The target is a RecF/RecN/SMC N-terminal domain-containing protein from Nitrososphaerota, possibly just one domain of it. The site spans several largely hydrophobic strands and their neighbouring helices and loops.

Target sequence: MYLLADAKYSEVEMKAKQLSENIEKAREEVEHRKEVWREFLRKLMSEVEPAYIQILKYVDANGKISLRNLEDIEKASLDLYVGFRGVEPVLLDSHTQSGGERIVATLAFLLALQKHVKSPFRAVDEFDVHLDPLNRERMVKMLTATAKADPNVQYIIITPGYINVSDDANVIIVPKRKW

Starting 70-residue minibinder: QYYLVVPEPKGLFSDEQLVEIAEAILEVREKYGDSEDYLEILKEVLEKLIKKFGVGSNPKFFFFFFRSSL

Modelled complex:
């Protein structure tokens, strides 16, 4: 899943009345708030991108993040790039990477974003029984390394597939019940 | 069959509590099946966990990642 950088700029709800000067002042204020929003997004991504790159390094991948069309809030978009095993990063989309690779890159981005969250407990709910073993291993590796780097947070992954883990993690069997 | 991968460091919840958390999440997911109503699923999971641990824990305690359908 892509996260669109969509600020809660309400379009200023202009209750249009016939005073052209008031409309123009409102337009100027809207443009100012849009620029504040753009600067916020640029600053946020300047912090998130290095984390995204670092997290991808845990799984022998590289990437970058690009913001497009910030001049138009409705068309603004965030592009994720990823490349595995030395491949140059390319735009993350459904035609260029496998489904598993997209999941890994998406998780790396989400982990990079969540560094700005102060919750001490985080769960990753991985439920796709069709995720290939290589990319499931990558997800576990990324999460395990991320947890080690931030000892104040406890992470877990719920997964339908068994994965051998390093000494940095434990696997607990969830007893089969009336699922 | 479901598994929990629990990276170190340990500490916030016991293994038994972690299983209880996993069971709550899976119960909600089974209820919703293949629904793409991820916000409602998240809300229900959070409500269930807050009820289960809320007397002794901070309600802002839980943060969830879930993956959209591919």
């Amino acid at each position: 899943m892509y996260l669109l950088a969509d600020a809660k700029y309400s379009e200023v709800e202009m209750k249009a009345k016939q005073l052209s000067e008031n409309i123009e002042k409102a337009r100027e204020e809207v443009e100012h708030r849009k620029e504040v929003w753009r600067e916020f997004l640029r600053k946020l991504m300047s912090e998130v991108e290095p984390a995204y790159i670092q997290i991808l390094k845990y799984v022998d991948a590289n990437g970058k993040i690009s913001l497009r069309n910030l001049e138009d809030i409705e068309k603004a978009s965030l592009d994720l790039y990823v490349g595995f095993r030395g491949v140059e990063p390319v735009l993350l989309d459904s035609h260029t990477q496998s489904g598993g690779e997209r999941i890994v890159a998406t998780l790396a981005f989400l982990l990079a974003l969540q560094k700005h969250v102060k919750s001490p407990f985080r769960a990753v709910d991985e439920f796709d029984v069709h995720l290939d073993p290589l990319n499931r291993e990558r997800m576990v590796k990324m999460l395990t390394a991320t947890a080690k780097a931030d000892p104040n947070v406890q992470y877990i992954i719920i997964t339908p597939g068994y994965i051998n883990v390093s000494d940095d993690a434990n696997v607990i069997i969830v007893p089969k019940r009336k699922w | 069959q479901y598994y929990l991968v629990v990276p170190e460091p340990k500490g916030l919840f016991s293994d038994e509590q972690l299983v209880e958390i996993a069971e709550a999440i899976l119960e909600v997911r089974e209820k919703y099946g293949d629904s793409e109503d991820y916000l409602e699923i998240l809300k229900e999971v959070l409500e269930k966990l807050i009820k289960k641990f809320g007397v002794g824990s901070n309600p802002k305690f839980f943060f969830f990642f879930f993956r959209s359908s591919l």

All structures and binding effects here were computed, not measured. Each step applied substitutions to the working design, meaning the best one so far. Residues belong to the binder unless introduced as the target's.

## Step 1: P9F+F61I

Loop residue P9 rested on target P151, while F61, in another loop, contacted target S119, P120 and F121. The prediction was that this pair would severely compromise binding, so the starting design stayed. No reliable pose emerged, leaving no contacts to explain why.

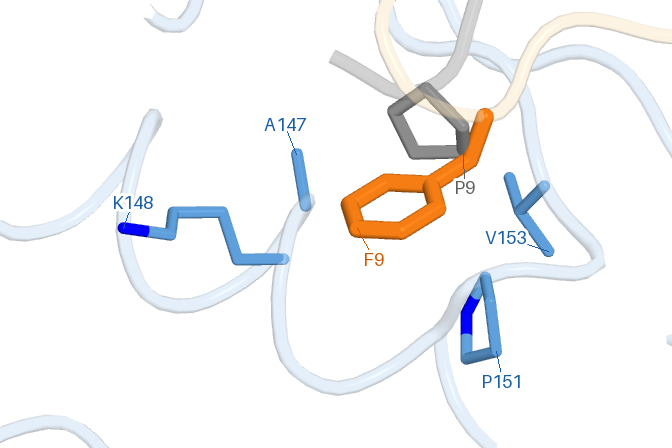
P9F near target A147 and P151, with the old side chain gray, the new one orange and target residues blue. Each close-up shows one of several predicted models, with close polar atoms joined by dashes; a bond that most other predictions lack is treated as absent in the text.

## Step 2: V19P+R67M+L70N

Helical V19 only grazed target I172, while second-strand R67 and tail residue L70 brushed target D128. After these substitutions, the binder was predicted to hold on more loosely, and they were dropped. P19 reached target V174 and M67 reached target I103 and M139, but N70 found no lasting partner. Proline may have disturbed the helix enough to outweigh those gains.

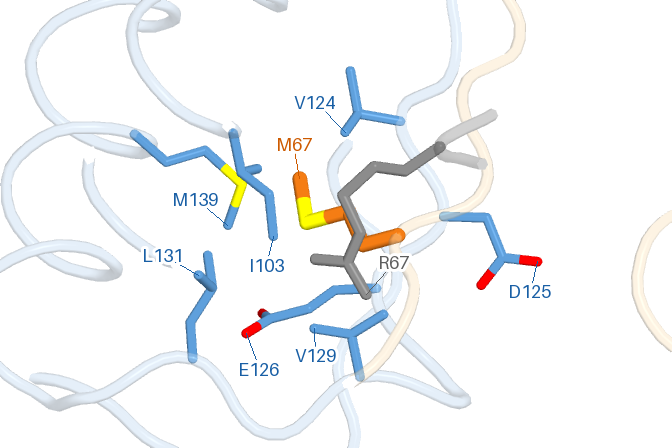
R67M with target I103, D125 and M139.

## Step 3: L4F+L26I+F65S

First-strand L4 and helical L26 both touched target I158. Second-strand F65 lay against target L110 and V124 and made backbone hydrogen bonds to target A123 and D125. This variant came out as a likely looser binder and was set aside. F4 stayed engaged, but I26 and S65 hardly reached the target, so lost packing and strand pairing plausibly contributed.

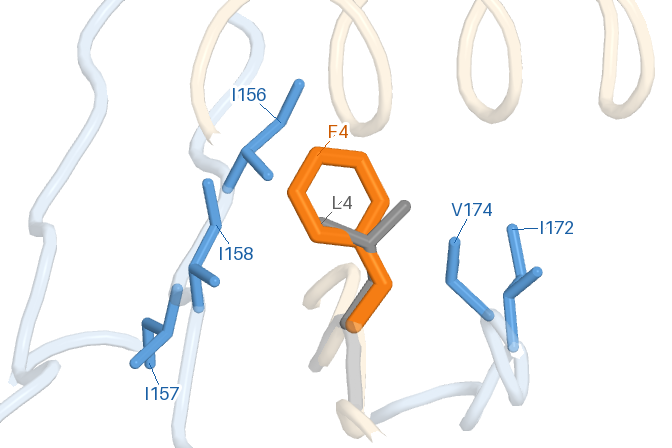
L4F among target I156, I158 and I172.

## Step 4: V5W+L12V+L18F

First-strand V5 touched target V140, while loop residue L12 and helical L18 shared target F121. Per the model, the combination probably left affinity about unchanged, and it was not adopted. W5 switched its backbone bond from target I157 to target N170, V12 lost its packing, and F18 added target Q154. Gains and losses may have cancelled.

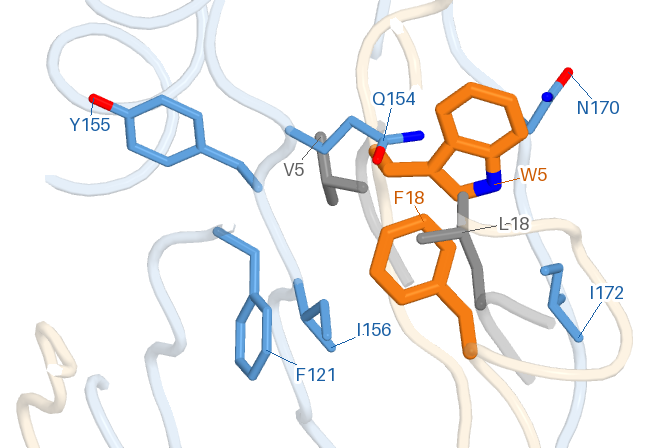
V5W and L18F near target F121, Q154 and N170, with the old binder laid onto the new pose.

## Step 5: K10A+F62N+F64S

In the loops, K10 brushed target Q154 and F62 leaned on target F121. Second-strand F64 touched target A123. With all three replaced, predicted binding was stronger, and this became the working design.

S64 hydrogen-bonded to target Q114 and S119, and its backbone paired with target F121 and A123. A10 and N62 made little contact. A small hydroxyl side chain probably suited this polar spot better than a bulky ring, although no variant isolated it.

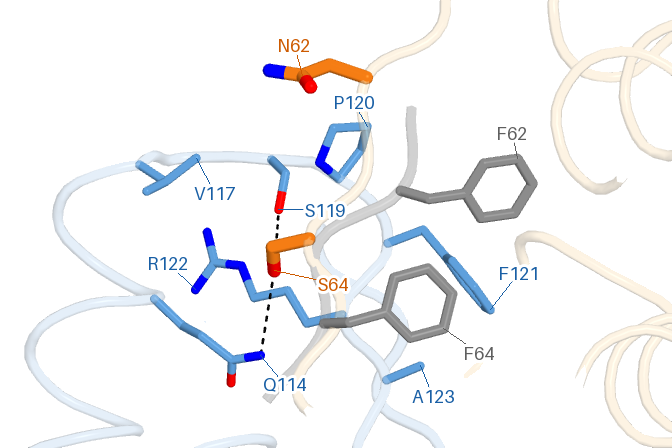
F64S and F62N beside target Q114, S119, F121 and A123.

## Step 6: E8K+G11I+R29E

In the first loop, E8 hydrogen-bonded to target D168 and N170, and G11 grazed target Q154. Helical R29 formed salt bridges with target D125 and E126. Relative to the working design, modelled binding was about the same, so nothing was carried forward. K8 bonded to the backbone of target D167, and I11 lay along target N152 to Q154. These gains perhaps offset repulsion between E29 and target D125.

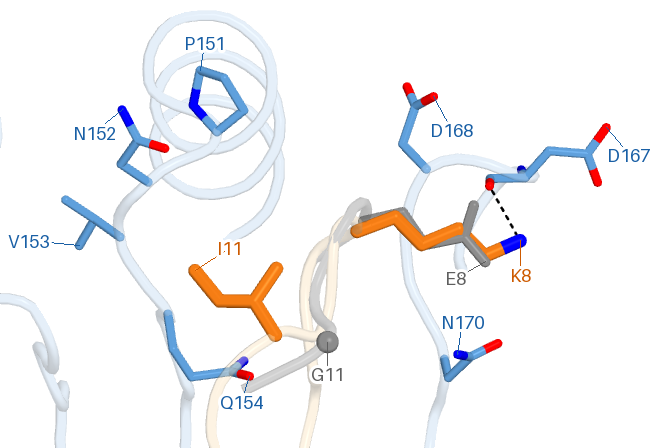
E8K and G11I near target Q154, D167 and D168.

## Step 7: E8S+F65Y+L70A

E8 held target D168, F65 now lay on target A123 and D125, and L70 touched target I103. Making these substitutions was predicted to impair binding greatly, and they were discarded. S8 and A70 kept only glancing contacts, and Y65 left target A123. Loosening several separate attachments at once may account for the large drop.

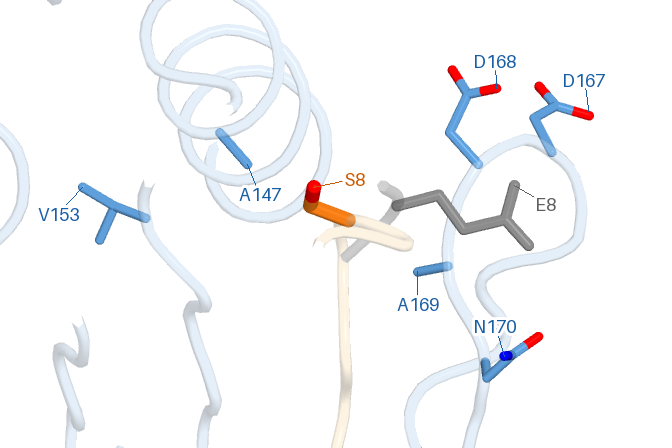
E8S near target A147, V153 and D168.

## Step 8: Q1N+L26F

Terminal Q1 hydrogen-bonded to the backbone of target V174, and L26 sat against target I158 and W179. After the change, the binder's computed grip was looser, so the working design stood. N1 touched target I173 instead, while F26 had no stable contact, suggesting that the ring fitted poorly where leucine had been.

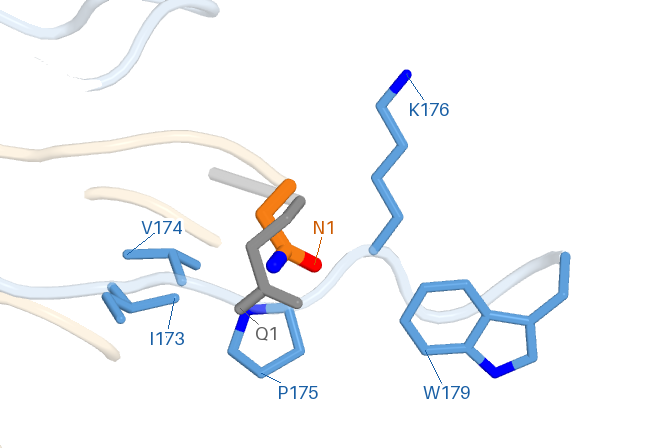
Q1N beside target I173 and V174.

## Step 9: E8K+E30K

E8 was bonded to target D168 and N170, and helical E30 rested on target W179. The predicted result was looser binding, and neither substitution was kept. K8 again reached target D167, but K30 left the tryptophan and R29 lost its bridge to target E126. Since E8K had appeared in a neutral combination, E30K was the likelier cause, unless that combination had masked a cost.

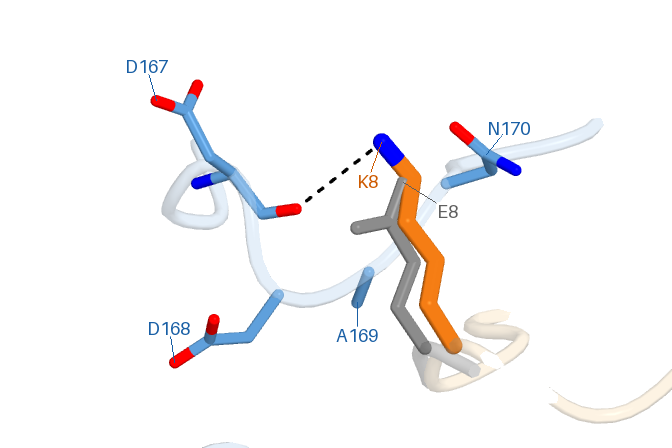
E8K with target D167, D168 and A169.

## Step 10: Y3S+A22W+R29N

First-strand Y3 covered target P160 to Y162, V171 and I173. On the helix, A22 touched target V174 and R29 paired with target D125 and E126. According to the model, this set probably lowered affinity sharply, and it was dropped. The binder could not be placed confidently, so lost aromatic packing, crowding by tryptophan and lost charge pairing remain guesses.

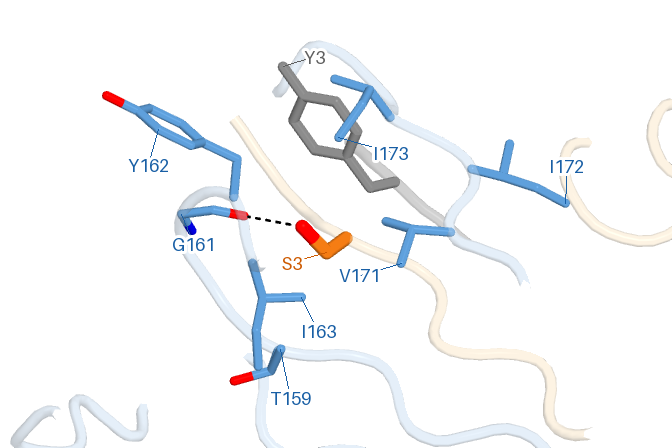
Y3S near target Y162, V171 and I173.

## Step 11: F13L+D15E+L26M

Loop residue F13 touched target F121, helical D15 touched target I172, and L26 met target I158 and W179. With these substitutions in place, predicted binding was much weaker, and they were rejected. Those contacts survived except the one with target W179, while S64 lost a backbone bond to target S119. Such modest shifts did not explain the size of the drop.

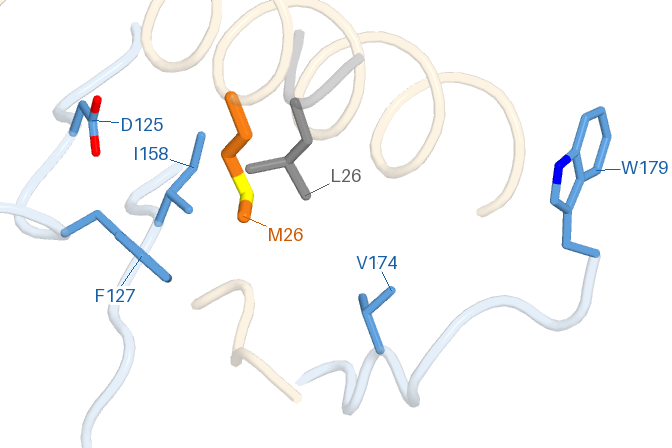
L26M with target I158 and W179.

## Step 12: E8R+A10F

E8 engaged target D168 and N170, whereas A10 scarcely reached target Q154. Compared with the working design, this pair was expected to bind worse and was left out. R8 kept those partners and F10 gained target N170, but R29 parted from target E126 and F61 from target P120. The bulkier loop may have shifted the binder, though the contacts gave no clear cause.

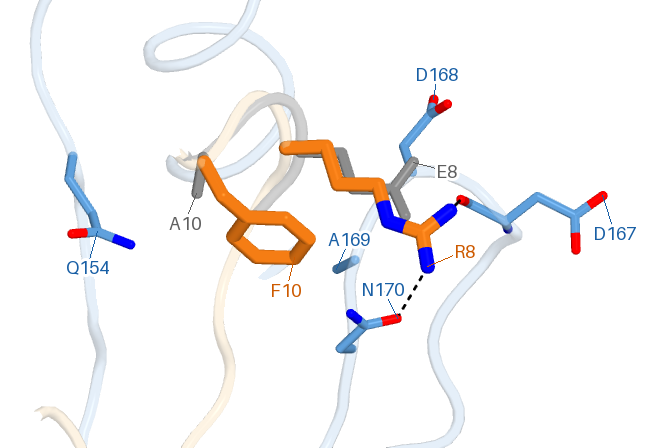
E8R and A10F near target D167, D168 and N170.

## Step 13: P9S+S68L

P9 rested on target P151, and second-strand S68 offered only a backbone bond to target D125. These substitutions were predicted to improve binding, and both entered the working design.

L68 nestled against target I103, T106, L107 and V124 and extended the backbone pairing to target F127. S9 made only light contact, and salt bridges to target E126 and R177 disappeared. Covering that hydrophobic patch probably outweighed the losses, although S68L was never tried alone.

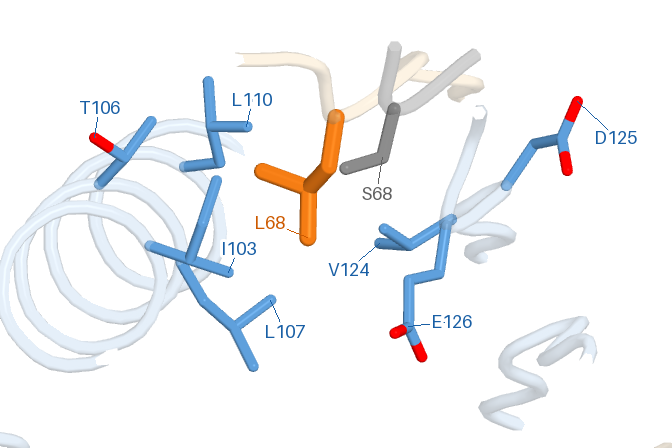
S68L among target I103, T106, L107 and V124.

## Step 14: Y3R+E27K+F63I

Y3 still spanned target P160 to Y162, V171 and I173. Helical E27 touched target W179, and loop residue F63 touched target F121. Afterwards, the modelled binder held on less tightly, so the set was dropped. K27 and I63 kept their partners, but R3 lost target P160 and G161, and L4 and A22 slipped off target V174. Thinner packing was a plausible cause, with no single substitution clearly responsible.

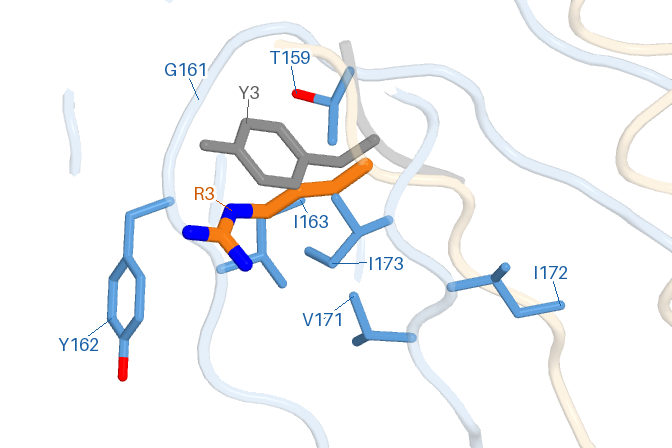
Y3R beside target G161, Y162, V171 and I173.

## Step 15: Y3R+V5I

Y3 had the same broad footprint, and V5 touched target V140, L143 and I157. The prediction put this variant roughly on par with the working design, which stayed. Both positions kept their backbone bonds. R3 packed only against target V171, while I5 met target L143, T159 and I163. The larger isoleucine may have compensated, or Y3R may simply have cost little.

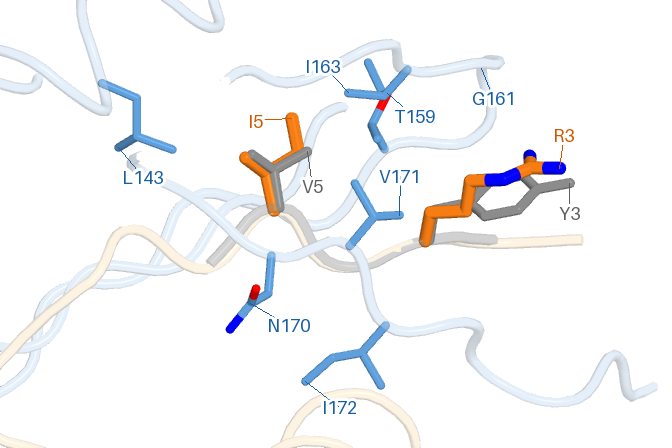
Y3R and V5I near target L143, T159, I163 and V171.

## The best design and what this target wants

The best design came from step 13 and carried P9S+K10A+F62N+F64S+S68L. It was predicted to bind far better than the start, with a confidently modelled interface.

Final sequence: QYYLVVPESAGLFSDEQLVEIAEAILEVREKYGDSEDYLEILKEVLEKLIKKFGVGSNPKFNFSFFRLSL

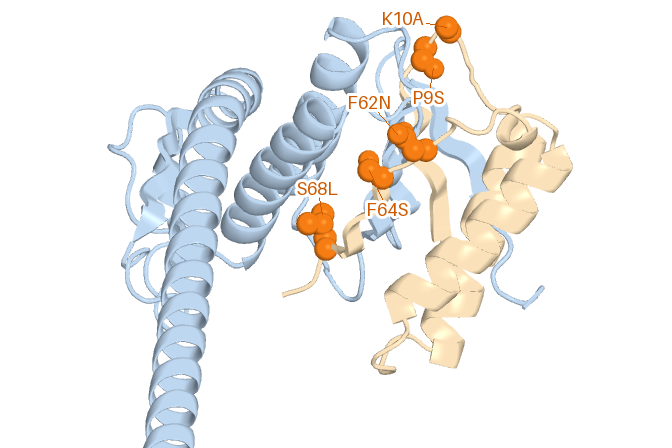
The final complex, with the target pale blue, the binder pale orange and side chains that differ from the start as orange spheres.

The predictions favored two binder strands pairing with the target's backbone, supported by hydrophobic side chains. In the first, Y2 to P7 laid aromatic and aliphatic groups over target L143, I156 to I158 and V171 to V174. In the second, the preferred pattern was a small hydrogen-bonding residue at 64 for target Q114 and S119, an aromatic at 66 for target L110 and L113, and leucine at 68 for the patch around target L107. Between the strands, F13, L18 and I21 covered target F121, while A22, I25 and L26 covered target I158, and R29 paired with target D125.

The predictions argued against proline within the helix and against replacing L26 or F65, although these were only tried alongside other substitutions. Combinations placing a positive charge at 3 or 8 brought no gain. Overall, they favored preserving the strand pairing and matching each side chain's size and polarity to the surface beneath it.